# Nanobody variants against a putative phosphoglycerate mutase

The target is a putative phosphoglycerate mutase from Pseudomonadota, possibly a single domain of the protein. Its binding site spans a helix, a neighbouring strand and several loops, mixing nonpolar and charged side chains.

Target sequence: MTTPARTFYGLRHGATDWNREGRFQGRTDNPLNEDGLRQAHEAVDMLRGAGISRIVASPLARAARTAEIIAAAISVPLAIDDGIIEFDFGSFEGLPVRDLMIKHGVKSATGLVSILPADGESWDAMTKRSLACVSAWLDRHPGDDLLFVCHDAVMQGMANALCGSYFKNSHGTPFRYVREQAQWRVEQVVTSDRYSPSPPAT

Starting nanobody (VHH): QVQLVESGGGLVQPGGSLRLSCAASGFTFSDYFMTWVRQAPGKGPEWIAVIGILGLIFRTDSTKGRFTISRDNAKNTLYLQMTSLKPEDTALYYCAKLGYRILRRPYRGPGTQVTVSS

Backbone model:
């Protein structure tokens, strides 16, 4: 499994109507709703001091739109890459998540991975392609601080593979995947009123 | 019911210009990024350019400075202005709604042929 060479940022797209309705949403190409647009704009404020120099987004409308809003506001290049497209939920697409959990006796979202349908994508395949995508972008742009605008399953797969754990991944909340030698952690990007960029010294 | 119909292709001499159009229907055009792709005989598809809803543009180096993507959201129309055409630009050009499987039937049009030849 490819391991990214350095620290990078991840962002879950803003909300859609299917997120509000609690439905499985993978390859179904729903656009952002009004809350999702607001969340994308709020992410700009959280990212303004982070030093992001390039954004890569999933091709799905909800991620691409979130990324365009941010890229335009902070004036950085944006690219699209299929490697970070959301998990393919197969026949679960559009079904209520809670109802499927009850039907299968699953008590947590983490347990949902064990019941995913065979007609979609494997969790390992999604994790592998996502880490490969991130690694390739980091290698191609060694001087850049990169933000990947993508999806919950993608971000969870990477966190589990790198850190051995999952995390609460709210819409429009940026996270850092921090590499320190051979070890990884995922941390929320902290917005601080005390932290302001200094004017250029030169 | 996504429907995309390209037009504006044809035969041109090297150095010439063409403007391609793509009429879109069956989806909310202004919610989606749009892209142009070309496919030369015997080759795989080649991504040319993507345009966002806010007009942010991403393009390949091979056509940089010669091809300009644009959109008119009021008319549900995508454009590709091509200049300084070379024989290497000979291909079937088609538009697509950016997303999953952009090279498949409902998410791309049938294409318009561009032939650059003396």
């Amino acid at each position: 499994m490819t391991t990214p060479a350095r620290t990078f940022y991840g962002l879950r797209h803003g909300a859609t109507d299917w997120n509000r309705e609690g439905r499985f949403q993978g390859r179904t190409d729903n656009p952002l709703n009004e809350d999702g647009l607001r969340q994308a704009h709020e992410a700009v404020d959280m990212l303004r001091g982070a030093g992001i120099s390039r954004i890569v987004a999933s091709p799905l409308a909800r991620a691409a739109r979130t990324a365009e809003i941010i890229a335009a506001a902070i004036s950085v290049p944006l690219a699209i890459d299929d490697g970070i497209i959301e998990f393919d939920f197969g026949s679960f697409e559009g079904l209520p998540v809670r109802d499927l959990m009850i039907k299968h006796g699953v008590k947590s979202a983490t347990g949902l991975v064990s019941i995913l349908p065979a007609d979609g994508e494997s969790w390992d395949a999604m994790t592998k392609r996502s880490l490969a995508c991130v690694s390739a972008w980091l290698d191609r742009h060694p001087g850049d601080d990169l933000l990947f605008v993508c999806h919950d399953a993608v971000m969870q797969g990477m966190a589990n593979a790198l850190c051995g754990s999952y995390f609460k991944n709210s819409h429009g909340t940026p996270f850092r995947y921090v590499r320190e030698q051979a070890q990884w952690r995922v941390e929320q990007v902290v917005t601080s009123d005390r932290y302001s960029p200094s004017p250029p010294a030169t | 019911q996504v429907q995309l119909v390209e037009s504006g292709g044809g035969l041109v001499q090297p150095g010439g210009s063409l403007r391609l159009s793509c009429a879109a229907s069956g989806f909310t055009f202004s919610d989606y990024f749009m892209t142009w792709v070309r496919q030369a005989p015997g080759k795989g598809p080649e991504w040319i350019a993507v345009i966002g809803i806010l007009g942010l543009i991403f393009r390949t180096d091979s056509t940089k400075g010669r091809f300009t993507i644009s959109r008119d959201n009021a008319k549900n129309t995508l454009y590709l202005q091509m200049t300084s055409l070379k024989p290497e630009d000979t291909a079937l050009y088609y538009c697509a709604k950016l997303g999953y499987r952009i090279l498949r039937r409902p998410y791309r049009g049938p294409g318009t042929q561009v032939t650059v030849s003396s």

Residues are numbered sequentially along each chain, not by an antibody scheme. All structures and outcomes here come from computed predictions, not measurements.

At the start, the binder's first recognition loop, CDR1, places D31, Y32 and F33 against the target. CDR2 turns its backbone toward target E68 on the helix, while CDR3 reaches the loops around target R27, D29 and I85. Each trial modifies the current lead, the best design so far.

## Trial 1: F33→V + I53→K + K97→R

For these mutations, the model expects binding to fall sharply. In the current lead, binder F33 lies against target A64, E68, L78 and I80, binder I53 rests on target R65, and binder K97 forms a salt bridge with target D29.

The variant cannot be placed reliably. Valine may underfill the ring's space, and lysine may be repelled by target R65, but the effects cannot be separated. The starting design stays.

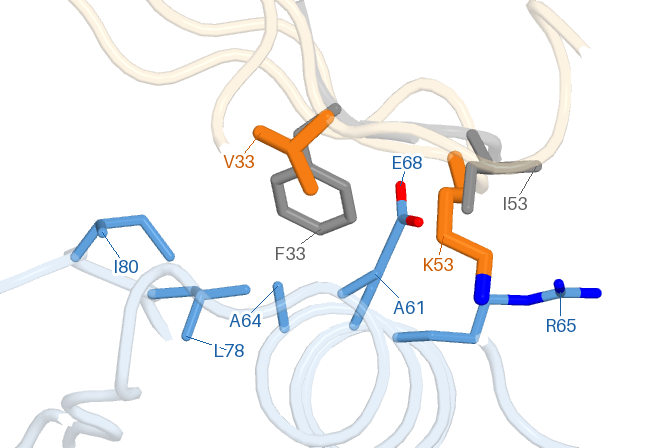
F33→V and I53→K overlaid on the earlier pose, with old side chains gray, new ones orange and target residues, including R65, E68 and L78, blue. Only one of the repeated predictions is pictured each time, with dashes for its possible hydrogen bonds; a bond that most other predictions lack is treated as absent in the text.

## Trial 2: F33→D + G52→Y + Y100→W

With these changes, the complex is predicted to form far less readily, and no dependable pose emerges. Aspartate at binder position 33 would bring a negative charge beside target E68 and nonpolar side chains. Tyrosine may crowd the spot where binder G52 grazes E68, and tryptophan may disrupt binder Y100's hydrogen bond to target R27. None is kept.

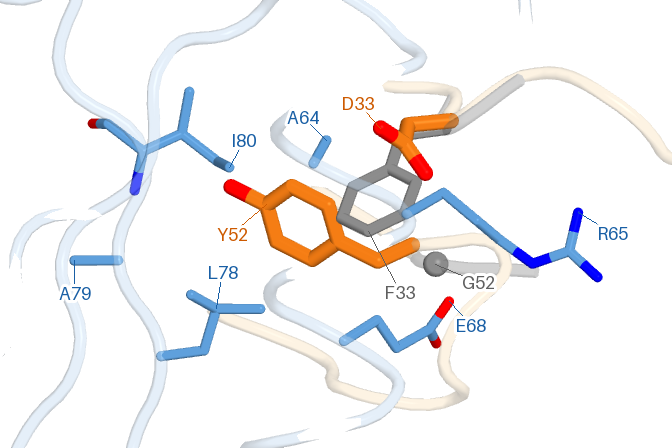
F33→D and G52→Y overlaid on the earlier pose, near target A64, E68, L78 and I80.

## Trial 3: L54→R + K97→Q

The binder bearing this pair is expected to engage the target far less tightly than the current lead does. Binder L54 sits against target E68 and I69, a contact that may suit arginine poorly, while neutral glutamine cannot preserve the salt bridge to target D29. With the variant's position uncertain, either could be responsible, and both are dropped.

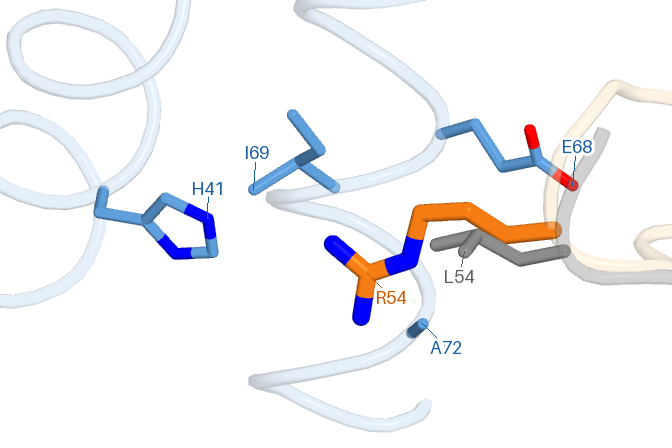
L54→R overlaid on the earlier pose, near target H41, E68, I69 and A72.

## Trial 4: I53→V

As far as predicted binding goes, I53→V is beneficial. Like isoleucine, valine rests on target R65 and hydrogen-bonds through its backbone to target E68. Elsewhere, binder F58 gains a contact with target A79. Losing one carbon while staying branched may let the loop settle better. This variant becomes the current lead.

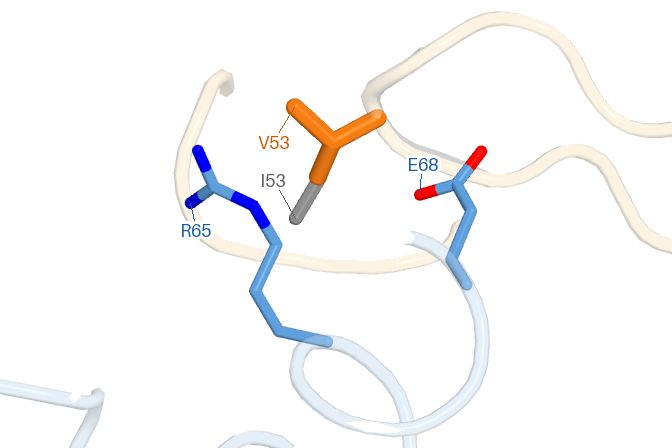
I53→V beside target R65 and E68.

## Trial 5: L56→P + I57→Q

Predicted affinity after this pair stands above that of the current lead. Proline gives up binder L56's backbone hydrogen bond to target E68 and its contacts with target E68 and L78. Glutamine only brushes those residues, where isoleucine had no lasting contact. Binder L54, G55 and F58 also lose interactions with target I69, E68 and L78, respectively.

The contacts do not explain the gain, though proline restricts the backbone and might favor a useful loop shape. Both mutations carry forward.

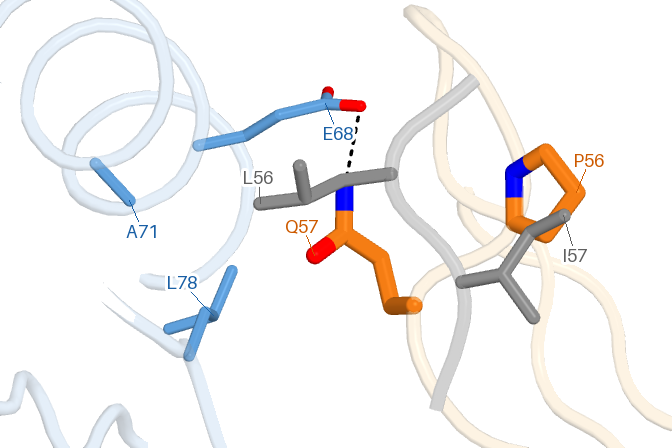
L56→P and I57→Q near target E68, A71 and L78.

## Trial 6: G55→Y + Q57→I + I102→G

For this combination, the model expects binding to rise. Where glycine hardly reached target E68, binder Y55 makes a backbone hydrogen bond to it and lies against both E68 and target A72. The restored binder I57 meets target I80.

Binder position 102 has no lasting contact either way, but nearby Y100 gains target P59, and binder R101 gains a backbone hydrogen bond to target D82. Broader coverage of the site plausibly helps, although no single mutation can be credited. All three enter the current lead.

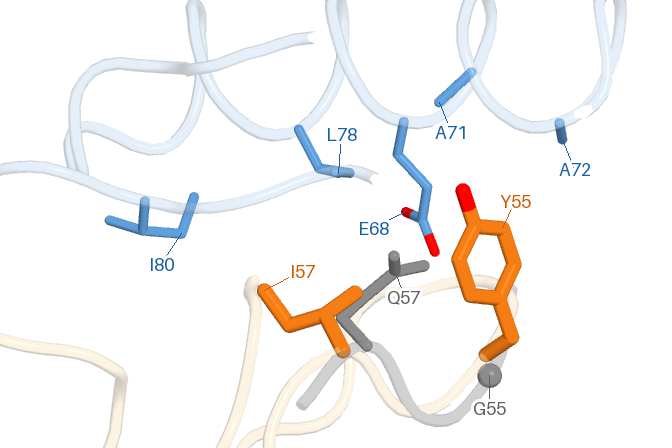
G55→Y and Q57→I with target E68, A71, A72, L78 and I80.

## Trial 7: F33→K

Upon F33→K, the modelled complex forms far less readily and has no reliable arrangement. This trial isolates binder F33, whose ring bridges the target's helix (A64, E68) and strand (L78, I80). Lysine could in principle pair with target E68, but a flexible, charged chain seems a poor substitute on this largely nonpolar patch. F33 stays.

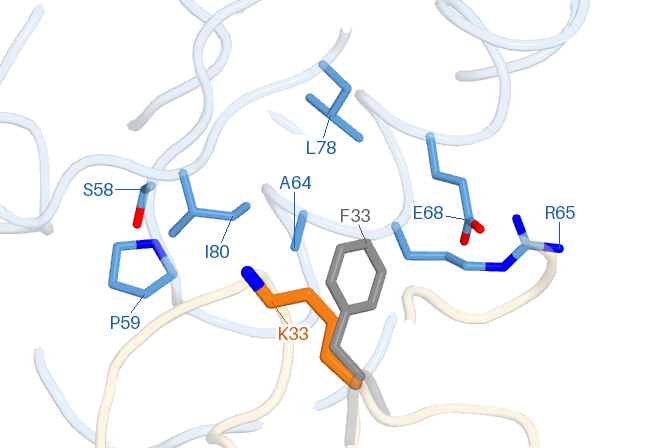
F33→K overlaid on the earlier pose, among target residues including A64, E68, L78 and I80.

## Trial 8: L54→F

The binder bearing L54→F is predicted to engage the target less tightly than the current lead does. Phenylalanine keeps the backbone hydrogen bond and packing with target E68, and adds contact with target R65. Extra contact need not mean a better fit: the rigid ring may sit less comfortably against the helix. Leucine is retained.

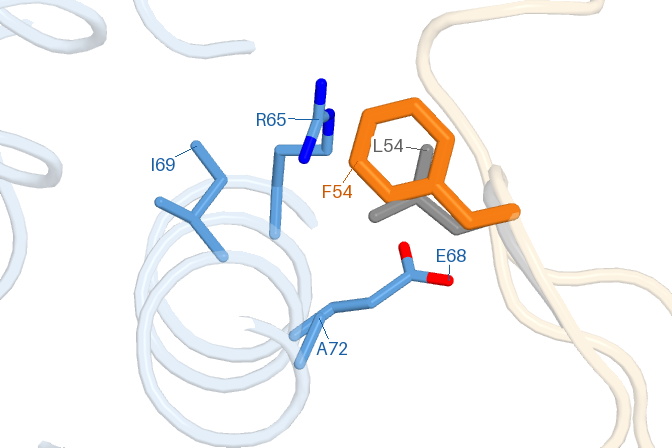
L54→F beside target R65, E68, I69 and A72.

## Trial 9: Y100→L

For computed binding, Y100→L is detrimental. Binder Y100 lies against target R27, P59, L60 and I85, whereas leucine holds none of them steadily. Binder R101 trades its backbone hydrogen bond to target D82 for a salt bridge, apparently too little to offset the missing ring. The current lead is unchanged.

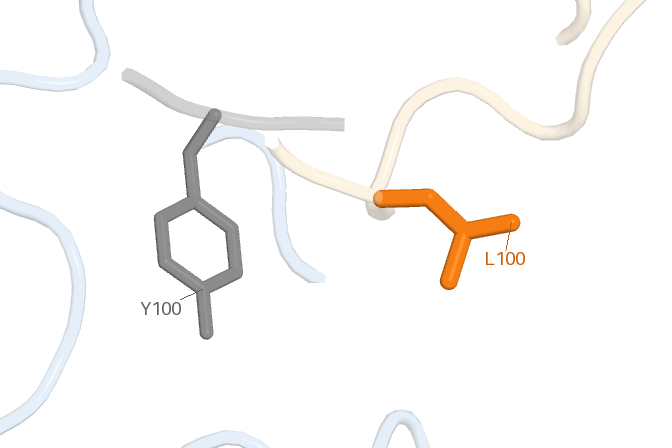
Y100→L with the old binder overlaid on the new pose and no target residue near enough to draw.

## Trial 10: F33→Y + L54→R

Expected affinity after this pair stands far below that of the current lead, and the model finds no convincing placement. Tyrosine would add a polar hydroxyl near target L78 and I80, while arginine replaces the leucine lying on target E68. Both variants containing L54→R fare badly, but each has another mutation, so the cause remains open. Neither change is kept.

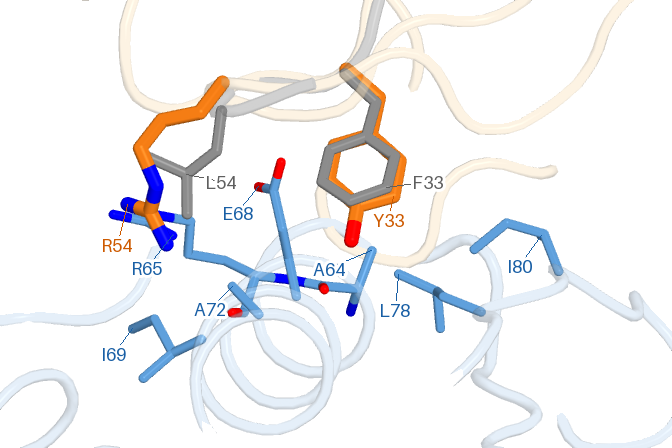
F33→Y and L54→R overlaid on the earlier pose, near target A64, E68, I69, L78 and I80.

## Trial 11: Y100→I

For Y100→I, the model expects binding to roughly hold. As with leucine, the tyrosine's contacts vanish and binder R101 switches to a salt bridge with target D82. Here, however, R101 also presses against D82, and binder G102 gains a backbone hydrogen bond to target R27. These additions may supply the compensation that the leucine variant lacks. With no clear gain, Y100 stays.

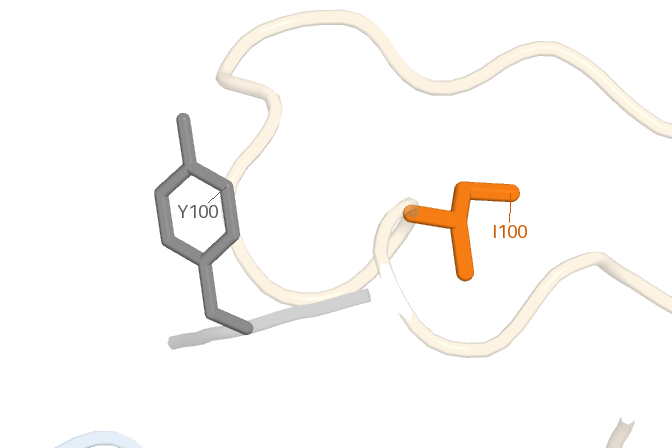
Y100→I with the old binder overlaid on the new pose and no target residue within drawing range.

## Trial 12: Y32→N + Y55→N + Y100→L

With these tyrosines replaced, the complex is predicted to form far less readily. In the current lead, binder Y32 hydrogen-bonds to the backbone of target D29 and touches target A61, while binder Y55 covers target E68 and A72.

The variant's pose is unresolved. Because Y100→L alone costs less, one or both small, polar asparagines probably add to the loss. The set is discarded.

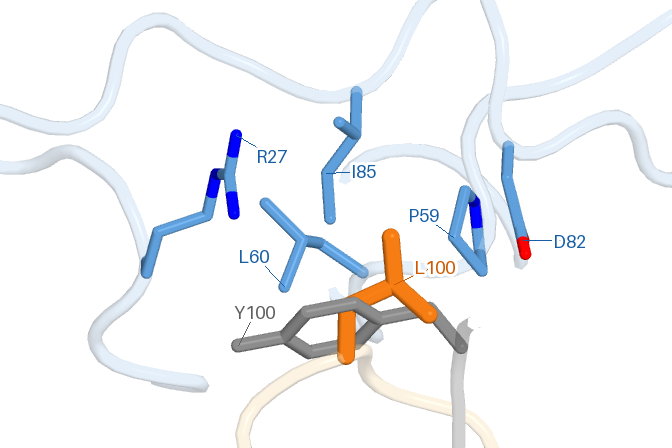
Y100→L with target R27, P59, L60, D82 and I85.

## Trial 13: L54→H

The binder bearing L54→H is modelled as engaging the target far less tightly than the current lead does. Histidine leaves target E68 and instead hydrogen-bonds to target D81 and, through the backbone, D82. Binder Y100 also loses target R27 and P59. Such different partners suggest that the binder has shifted to a poorer position. Leucine remains.

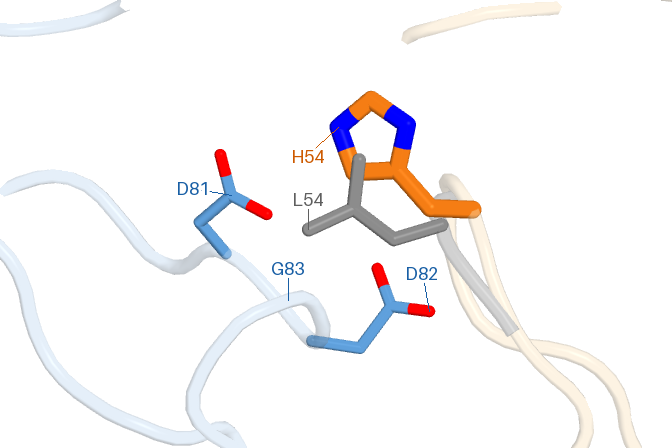
L54→H with the old binder overlaid on the new pose, near target D81, D82 and G83.

## Trial 14: L54→D + I57→F + G99→N

As far as predicted binding goes, this set is strongly detrimental, leaving no trustworthy pose. Aspartate would face the like charge of target E68. Phenylalanine adds bulk where binder I57 meets target I80, and asparagine adds a side chain where binder G99 skims target P59 and D82. Any of these could contribute, and none carries forward.

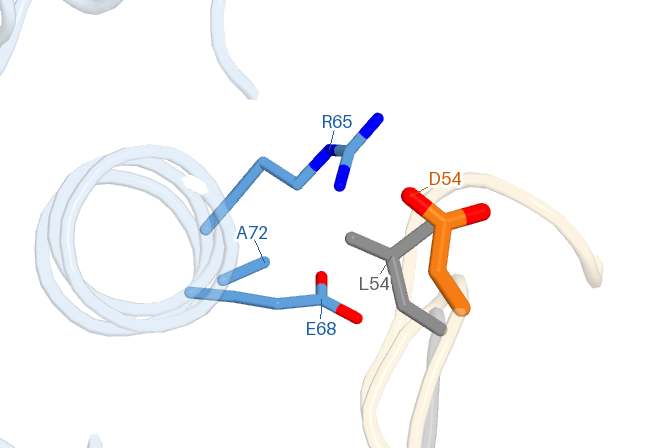
L54→D near target R65, E68 and A72.

## Trial 15: Y32→W + Y55→H

Computed affinity after these swaps stands far below that of the current lead. Tryptophan is larger and lacks tyrosine's hydroxyl, so it may lose the hydrogen bond to target D29. Histidine offers less nonpolar surface to target A72. Aromatic character alone seems insufficient at one or both positions, though no reliable pose shows why. Both tyrosines stay.

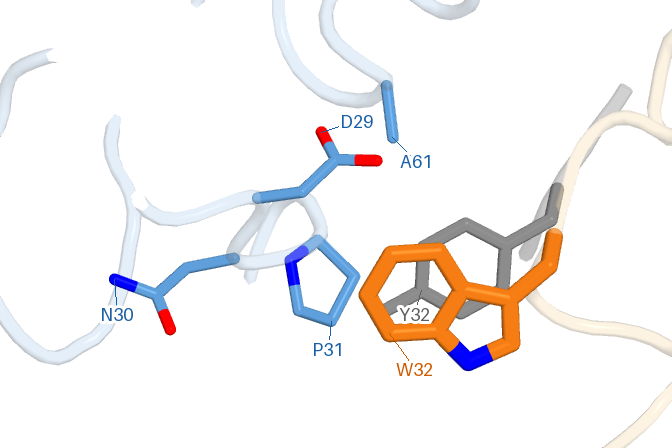
Y32→W near target D29, N30, P31 and A61.

## Trial 16: Y55→V + R101→N

Upon these mutations, the predicted complex forms far less readily. Valine only grazes target E68, losing the backbone hydrogen bond and the contact with target A72. Asparagine loses binder R101's backbone bond to target D82, and binder Y100 lets go of target P59. Loosening CDR2 and CDR3 together may explain the large drop. The current lead stands.

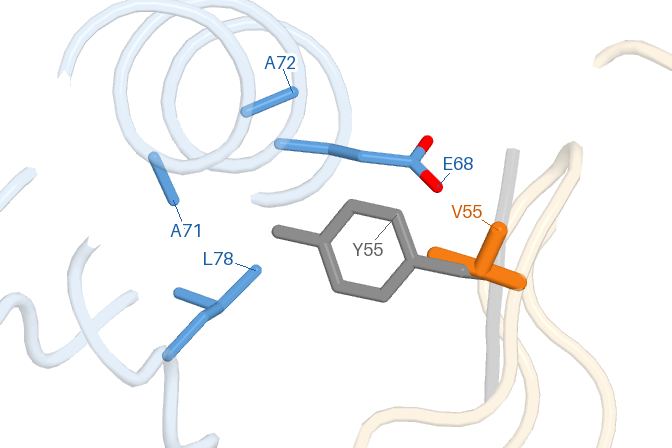
Y55→V near target E68, A71, A72 and L78.

## The final design

The best design overall comes from trial 6, and its predicted binding is far better than the start's, with a confidently modelled interface. It carries I53→V + G55→Y + L56→P + I102→G, position 57 having returned to isoleucine.

Final sequence: QVQLVESGGGLVQPGGSLRLSCAASGFTFSDYFMTWVRQAPGKGPEWIAVIGVLYPIFRTDSTKGRFTISRDNAKNTLYLQMTSLKPEDTALYYCAKLGYRGLRRPYRGPGTQVTVSS

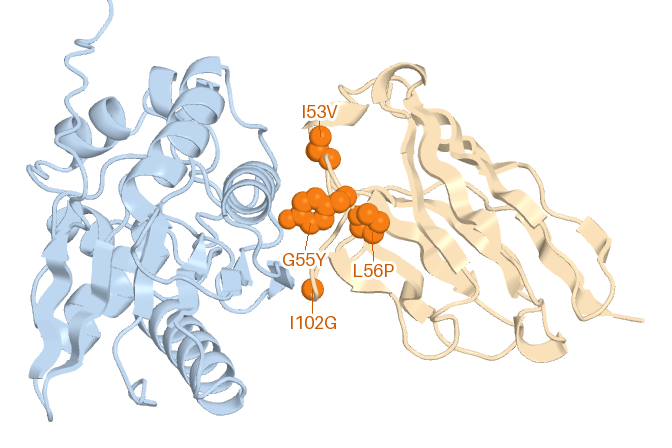
The final complex, with the target pale blue, the binder pale orange and side chains that differ from the start shown as orange spheres.

## What this target wants from a binder

The predictions favor phenylalanine at binder position 33, spanning the target's helix and strand. Every variant replacing it fares far worse, although only lysine is tested alone. Binder I57 and L98 add nonpolar contact with target I80, while binder D31 and Y32 meet the loop bearing target P31 and D29.

They also favor a CDR2 whose backbone hydrogen-bonds to target E68, with compact valine at 53, leucine at 54 and tyrosine at 55, followed by proline. Support for the last two comes only from combined mutations. In CDR3, tyrosine suits position 100, though isoleucine does about as well, apparently because its neighbours compensate at target D82 and R27.

The predictions argue against charge at binder position 33, phenylalanine or histidine at 54, and leucine at 100. Less directly, they discourage charge at 54 and replacement of binder Y32 or Y55.